The target is a TetR/AcrR family transcriptional regulator C-terminal domain-containing protein from Streptomyces, and the starting design is a nanobody that sits against a mostly helical face of it.

Target sequence: MRYCGRLLQLLLWSSSLRTLRMGIAEAERVPEIASGYHEAVFEAPTARISAYVSQTWGMTPEEARDTAQAIVGRTVHPELVQALLGTRKPIAEHPDKTALATDVDLNRIAASVRQLLPGKPTHS

Starting nanobody: QVQLVESGGGLVQAGGSLRLSCAASGFTISYFDMYWYRQAPGKEREWVAAIFLGGLKIEYADSVKGRFTISRDNAKNTVYLQMNSLKPEDTAVYYCYVFYDDDYWGQGTQVTVSA

The two are predicted to dock like this:
Amino acid sequence: MRYCGRLLQLLLWSSSLRTLRMGIAEAERVPEIASGYHEAVFEAPTARISAYVSQTWGMTPEEARDTAQAIVGRTVHPELVQALLGTRKPIAEHPDKTALATDVDLNRIAASVRQLLPGKPTHS
Amino acid sequence: QVQLVESGGGLVQAGGSLRLSCAASGFTISYFDMYWYRQAPGKEREWVAAIFLGGLKIEYADSVKGRFTISRDNAKNTVYLQMNSLKPEDTAVYYCYVFYDDDYWGQGTQVTVSA
């Protein structure tokens, strides 16, 4: 499930972090900005993962959405919060997919996500 | 579905101008960061320009500052790159890029600047 690793890699990019910080800062004054970023960064990835796990493990829509939300949460925490607070160094240039395993701890993500999924995928 | 389609590339003489367009569909560009990159033959893809937070901030690579202008038209859901005072070194395939729920790239448009 390399999508989760790529999502975190892109969120740790200095440009993404700057944009997210600005969207947070403007959230009360211009709520449309915060809603747009929440949609792009959290809701849309949740929907993509929800569709994938529903198809792969045969979950109900509600189960798949709950599982997808948990997967996104375990993917980004704690690295995203650390980067937003400046206690983790961001990726300075647009992150290359070939550097994915260097930029993010894929083993941590995989281990965390595996706890949320049933064992063997279903075919129906 | 998110899609980016570049247009406006072509052949132009040094000192000339071109305007590139990036038509976006599947999302509204108003509050997203939009980027232009380019890739010359035998070189790595390099960043050219960015328009952040739907226009709150604009940045350029040093090599194009003062010559290129990024802009947007929200009604047309389109980002532009106005390229003036073109040099042979600007010859490349130009790409539009956005991060929405993943990274998305356009197909690219060729710009060729003859001496």

All structures here are predictions, and the effect of each mutation is judged from a computed interface, not measured. Numbering is sequential along each chain, not by an antibody scheme.

The nanobody's CDR3 lies across target L7, L10, A40 and A44, and its aspartates form salt bridges with target R6 and R48. CDR1 hydrogen-bonds to target S15, T19 and Y37, while CDR2 meets target R18, M22 and I33. Nanobody Y97 rests against target W13 and H94. Each step mutates the parent sequence, meaning the best design so far.

## Step 1: D33L + F99L + D101G

In CDR1, D33 hydrogen-bonds to target T19 and Y37. In CDR3, F99 touches target L7 and L10, and D101 contacts A44 and P45 and pairs with R48.

The variant is expected to be a stronger binder and becomes the parent sequence. L33 only grazes the target, and L99 keeps target L10. G101 gives up the salt bridge but retains a backbone hydrogen bond to target Y3 and adds one to the backbone of A40. Glycine may let the loop settle closer, though no single mutation can be credited.

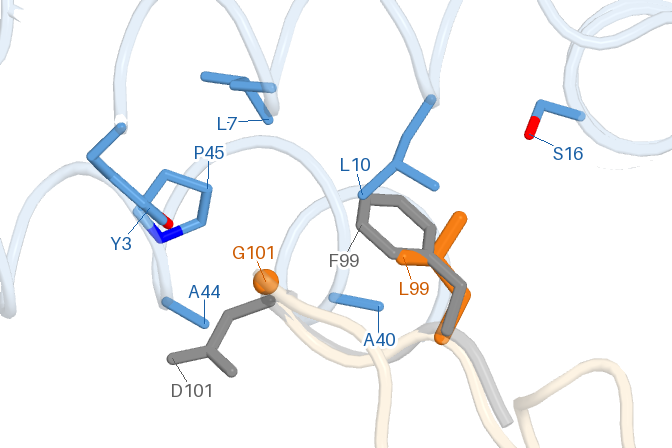
D101G and F99L near target Y3, L10 and A40, with old side chains gray, new ones orange and target residues blue. Throughout, dashed lines are the polar contacts of just the one model drawn; a bond that most other predictions lack is treated as absent in the text.

## Step 2: G101H

G101 holds target Y3 and A40 through its backbone alone. Histidine is predicted to be strongly deleterious, and no reliable bound arrangement emerges. A ring probably cannot fit where the loop runs so close to the target helix.

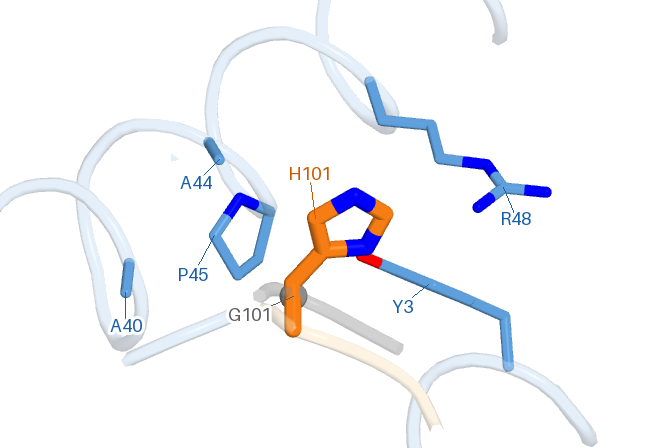
G101H beside target Y3, A40, A44 and P45.

## Step 3: Y97T

Y97, at the base of CDR3, lies against target W13 and H94 and hydrogen-bonds to the latter. With threonine, the modelled interaction gets weaker. T97 makes no consistent contact, and nanobody Y35 loses its hydrogen bond to target S15. Threonine seems too short to reach the target's rings.

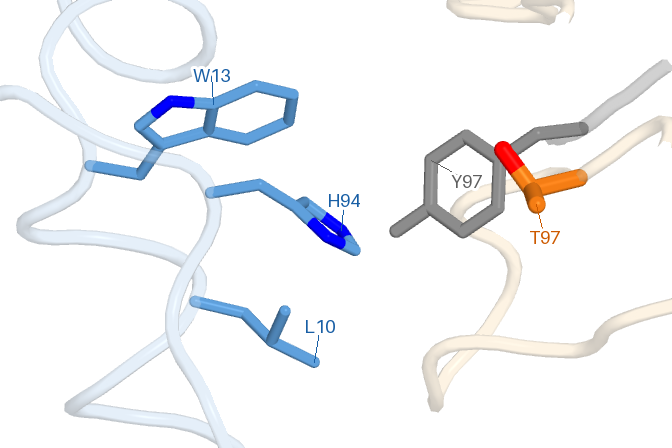
Y97T with target L10, W13 and H94.

## Step 4: Y100M + D103T

In CDR3, Y100 hydrogen-bonds to target E39 and covers A40 and A44. D103 pairs with target R6, touches L10 and hydrogen-bonds to H94.

This pair underperforms badly in silico, leaving the nanobody without a dependable placement. Methionine lacks tyrosine's hydroxyl and threonine lacks aspartate's charge, so either loss could be responsible.

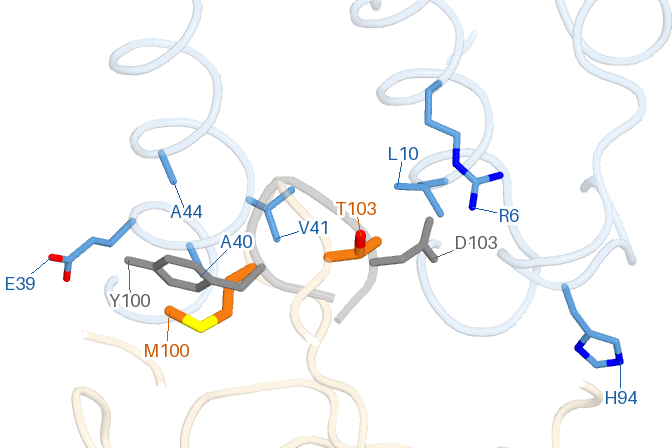
Y100M and D103T among target R6, E39, A40 and H94.

## Step 5: Y97H

Histidine replaces the tyrosine that spans target W13 and H94. The mutation is predicted to be harmful. H97 still meets W13 but no longer engages H94. Together with the threonine result, this suggests that the position needs tyrosine's reach, and perhaps its hydroxyl, to serve both partners.

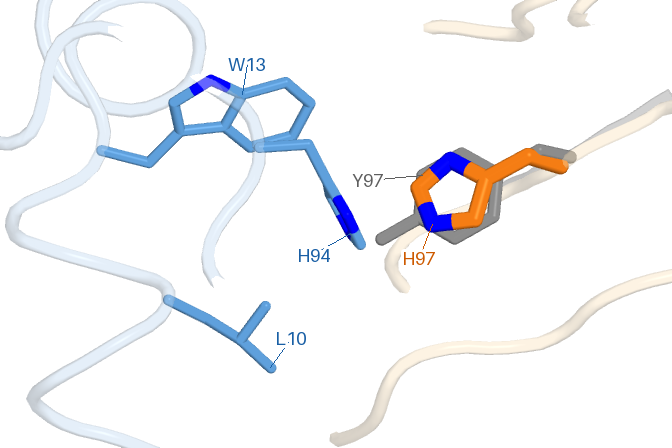
Y97H next to target W13 and H94.

## Step 6: Y31F + Y100F

Both tyrosines lose their hydroxyl. Y31 in CDR1 touches target E32 and G36, while Y100 lies over E39, A40 and A44.

The result is expected to be a weaker binder. F31 keeps only target E32, and F100 covers the same surface as before without the hydrogen bond to E39. That bond is a plausible cause, although the change at 31 may contribute.

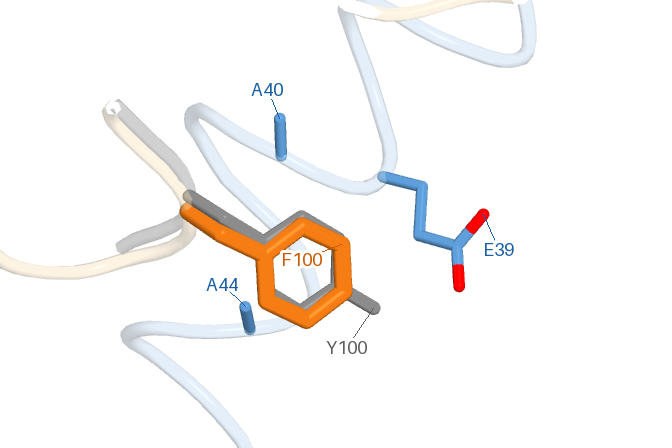
Y100F over target E39, A40 and A44.

## Step 7: L53K + Y97F + L99I

L53 in CDR2 sits against target M22 and I33, Y97 bridges W13 and H94, and L99 touches L10.

The combination is predicted to be severely deleterious, and the complex cannot be modelled with confidence. Putting lysine's charge on a hydrophobic patch is likely costly, but the missing hydroxyl at 97 and the altered branching at 99 may matter too.

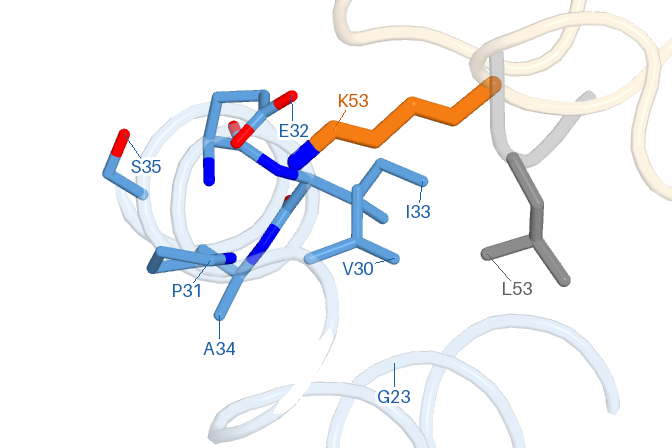
L53K, laid onto the parent's pose, near target G23, I33 and A34.

## Step 8: Y31H + F32L

These CDR1 neighbours face one target helix, Y31 at E32 and G36, and F32 at G36 and A40.

The pair outperforms the parent sequence in silico and is carried forward. H31 retains target E32, while L32 only brushes G36 and A40. The contacts do not explain the gain, though it suggests that large rings are not required here.

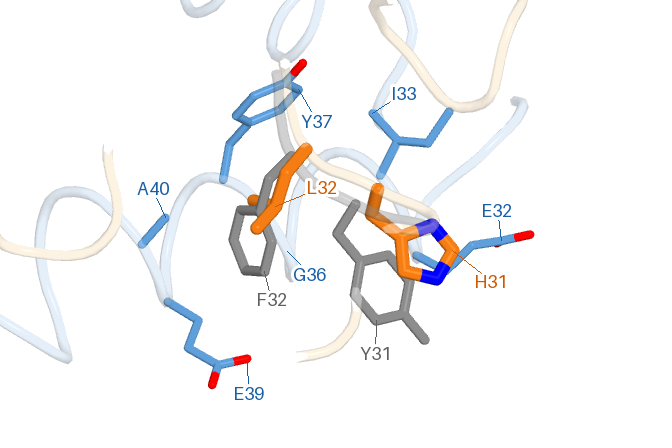
Y31H and F32L along target E32, G36 and A40.

## Step 9: G54I + L99K

G54 in CDR2 has no regular partner on the target, and L99 rests on target L10.

The modelled interaction gets much weaker, with no trustworthy docking. Lysine would bring a charge into a hydrophobic spot, and isoleucine could strain a turn that relies on glycine's flexibility. This step cannot separate the effects.

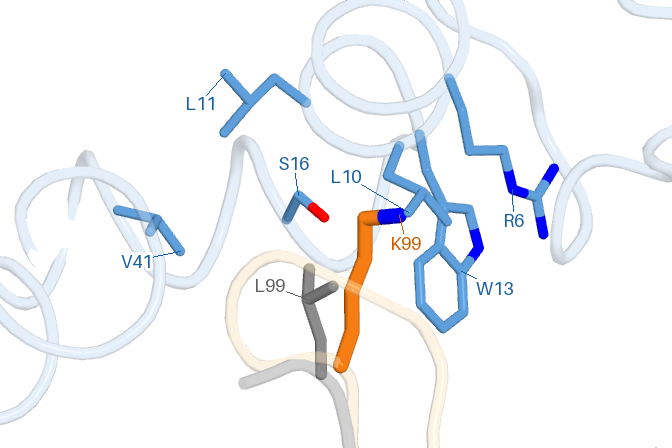
L99K, laid onto the parent's pose, near target L10, L11 and V41.

## Step 10: L56I

L56 in CDR2 makes only glancing contact with target I33. Isoleucine is predicted to be neutral, so the parent sequence stays. I56 meets I33 more fully, but exchanging similar hydrophobic side chains at this apparently peripheral position seems to matter little.

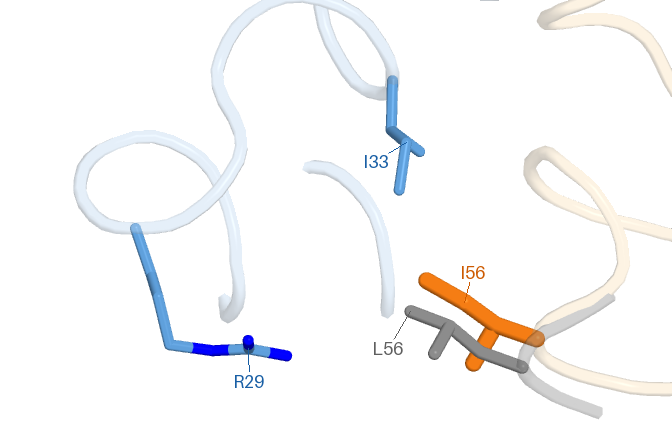
L56I beside target R29 and I33.

## Step 11: H31P + L32F + L99F

H31 touches target E32, L32 skims G36 and A40, and L99 contacts L10. Two of these mutations restore starting phenylalanines.

The variant is expected to be a weaker binder. P31 shifts to target G36, F32 covers G36 and A40, and F99 reaches L7, L10, V41 and P45. However, nanobody Y97 loses its hold on target H94, and D103 leaves L10. The added hydrophobic contact may come at the expense of neighbouring interactions.

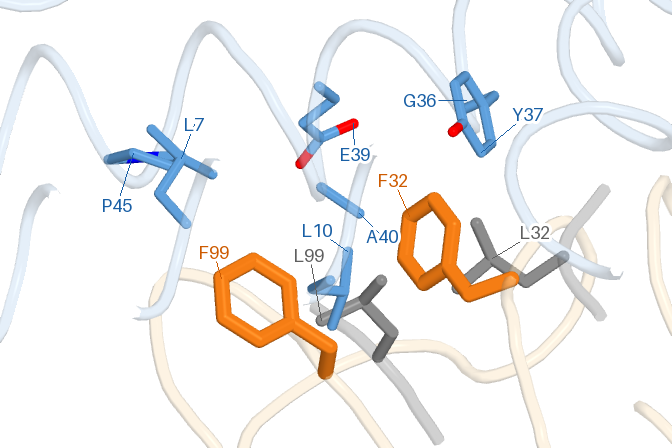
L99F and L32F with target L7, L10, G36 and A40.

## Step 12: G101Y

Tyrosine replaces the glycine whose backbone bonds to target Y3 and A40. This is predicted to be very harmful, and no credible complex forms in the model. As with histidine, a bulky ring probably crowds the site, whereas the smaller starting aspartate could be accommodated.

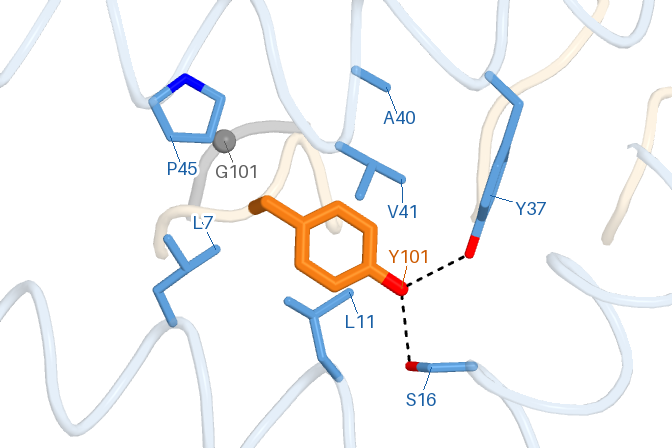
G101Y among target L7, A40, V41 and P45.

## Step 13: F52W

F52 in CDR2 lies against target T19 and M22. Tryptophan performs about as well in silico, and the parent sequence is kept. W52 preserves those contacts and extends to target R18. There appears to be room for a larger ring, but little reward for it.

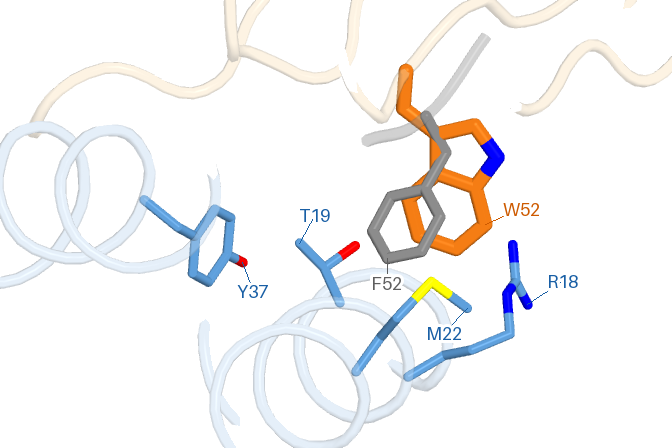
F52W against target R18, T19 and M22.

## Step 14: H31P + L99F

H31, next to target E32, and L99, on target L10, change as in step 11, this time with L32 left alone.

Again the modelled interaction gets weaker. P31 touches target G36, F99 spreads over L7, L10 and V41, and nanobody Y97 no longer rests against H94. L32F is therefore not needed for the decline. Proline may constrain CDR1, or phenylalanine may displace CDR3.

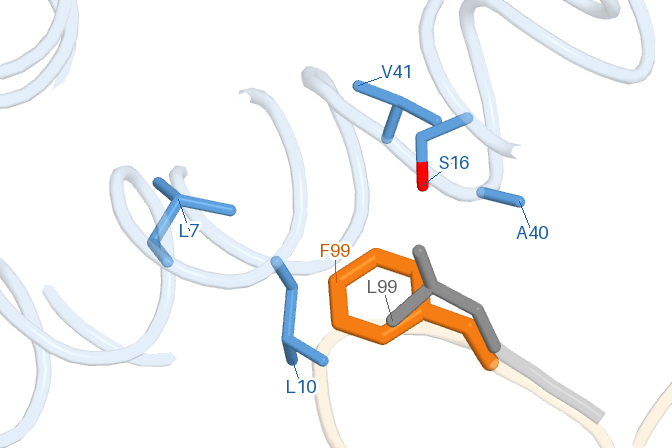
L99F near target L7, L10 and V41.

## Step 15: L33D

L33 sits loosely near target S15, T19 and Y37, and this mutation restores the starting aspartate.

The variant is expected to be a much stronger binder and becomes the parent sequence. D33 hydrogen-bonds to target T19 and fits against Y37. Nanobody L32 and L56 settle onto target G36 and M22, respectively, while H31 leaves E32. This hydroxyl-rich pocket probably favors a hydrogen-bond acceptor over a greasy side chain. In hindsight, step 1 likely gained in spite of D33L, which shows how a group of mutations can hide a costly member.

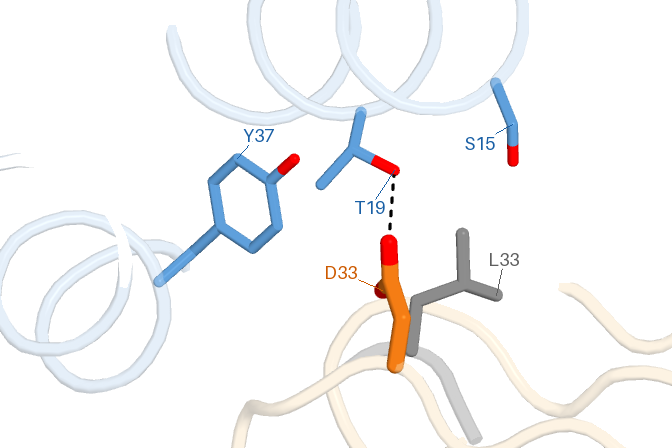
L33D with target S15, T19 and Y37.

## Step 16: L56V + L99D + G101A

L56 now touches target M22, L99 contacts L10 and V41, and G101 keeps its backbone bonds to Y3 and A40.

The trio underperforms by a wide margin in silico, and its binding mode is unresolved. Burying aspartate between hydrophobic residues is a likely penalty, though the shorter valine and alanine's added methyl cannot be cleared.

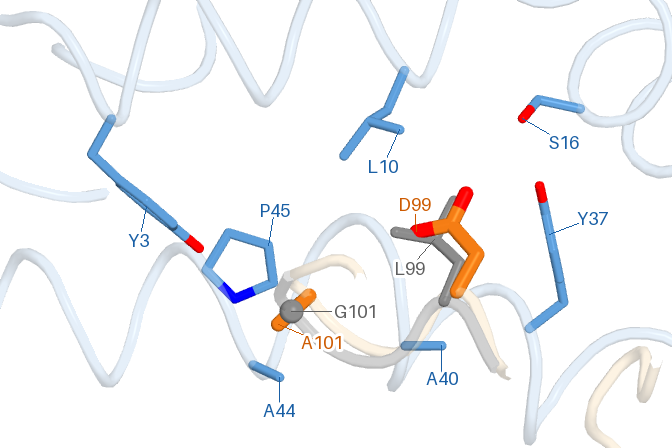
L99D and G101A, laid onto the parent's pose, near target Y3, L10 and A40.

## Step 17: D33T + Y100V

D33 hydrogen-bonds to target T19, and Y100 bonds to E39 while covering A40 and A44.

Together the mutations are predicted to be strongly deleterious, with no convincing fit to the target. Valine offers neither tyrosine's reach nor its hydroxyl, and threonine may not reproduce aspartate's bonding geometry. Their shares of the loss are unknown.

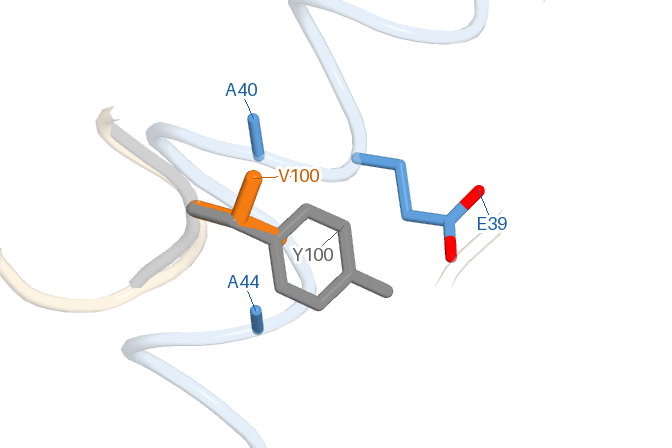
Y100V, laid onto the parent's pose, by target E39, A40 and A44.

## Step 18: Y97F + Y100Q + D103N

Y97 and D103 both hydrogen-bond to target H94, D103 also pairs with R6, and Y100 bonds to E39.

This design is expected to be a far weaker binder, and its position on the target is uncertain. It removes a hydroxyl, an aromatic ring and a charge at once, probably undoing much of CDR3's polar network.

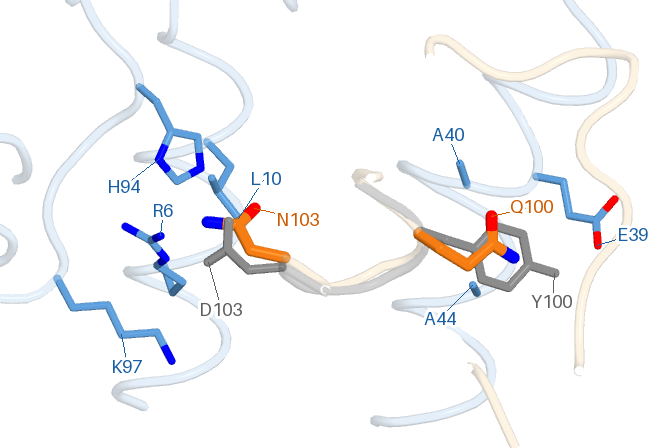
D103N and Y100Q, laid onto the parent's pose, near target R6, E39 and H94.

## Step 19: D102Y

D102 in CDR3 rests against target Y3 and forms a salt bridge with R48. With tyrosine, the modelled interaction gets much weaker. Y102 still touches Y3, but the salt bridge is gone, as is the hydrogen bond from nanobody D103 to target H94. The negative charge likely anchors this part of the loop in a way that ring contact cannot replace.

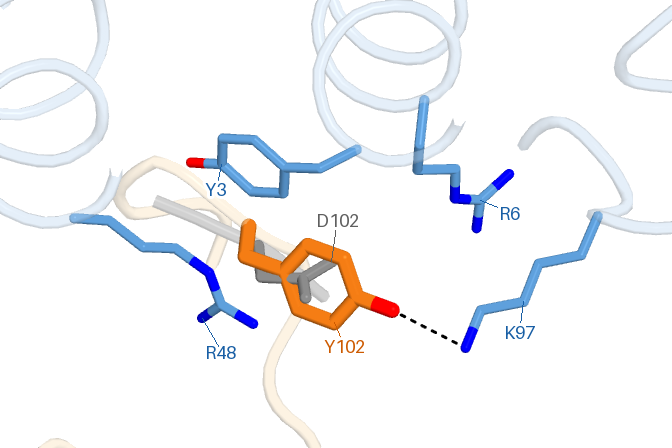
D102Y beside target Y3, R6 and R48.

## What the target asks of a binder

The best design is the parent sequence from step 15, carrying Y31H + F32L + F99L + D101G. It has a confidently modelled interface and is expected to be a much stronger binder than the start.

Final nanobody: QVQLVESGGGLVQAGGSLRLSCAASGFTISHLDMYWYRQAPGKEREWVAAIFLGGLKIEYADSVKGRFTISRDNAKNTVYLQMNSLKPEDTAVYYCYVLYGDDYWGQGTQVTVSA

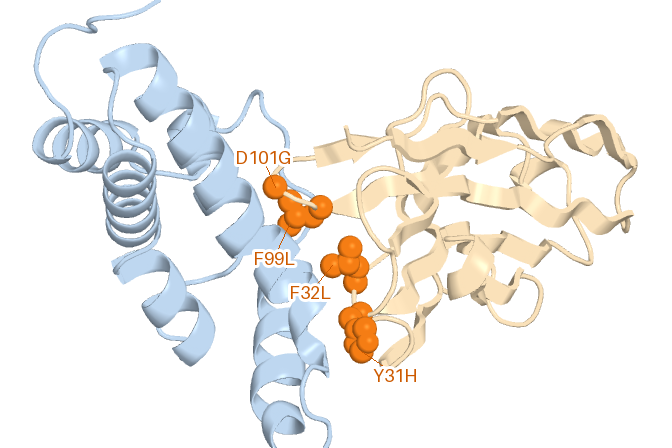
The final complex, with the target pale blue, the nanobody pale orange and side chains that differ from the start as orange spheres.

The predictions favor a nanobody whose polar groups meet specific partners. Single mutations support aspartate at 33 for target T19, aspartate at 102 for target R48, and tyrosine at 97 for target W13 and H94. They also favor glycine over bulky rings at 101, where the backbone approaches target Y3 and A40.

Evidence from combined mutations, which is less direct, favors tyrosine at 100 for target E39 and aspartate at 103 for target R6 and H94. It also points to leucine at 99 for target L10 and V41, and at 53 for target M22 and I33. Positions 52 and 56 tolerate the similar hydrophobic residues tried, and 31 and 32 do well with smaller side chains.

The predictions discourage charges on the hydrophobic patches, rings at 101, and trading a hydrogen bond or salt bridge at 33, 97 or 102 for mere surface contact.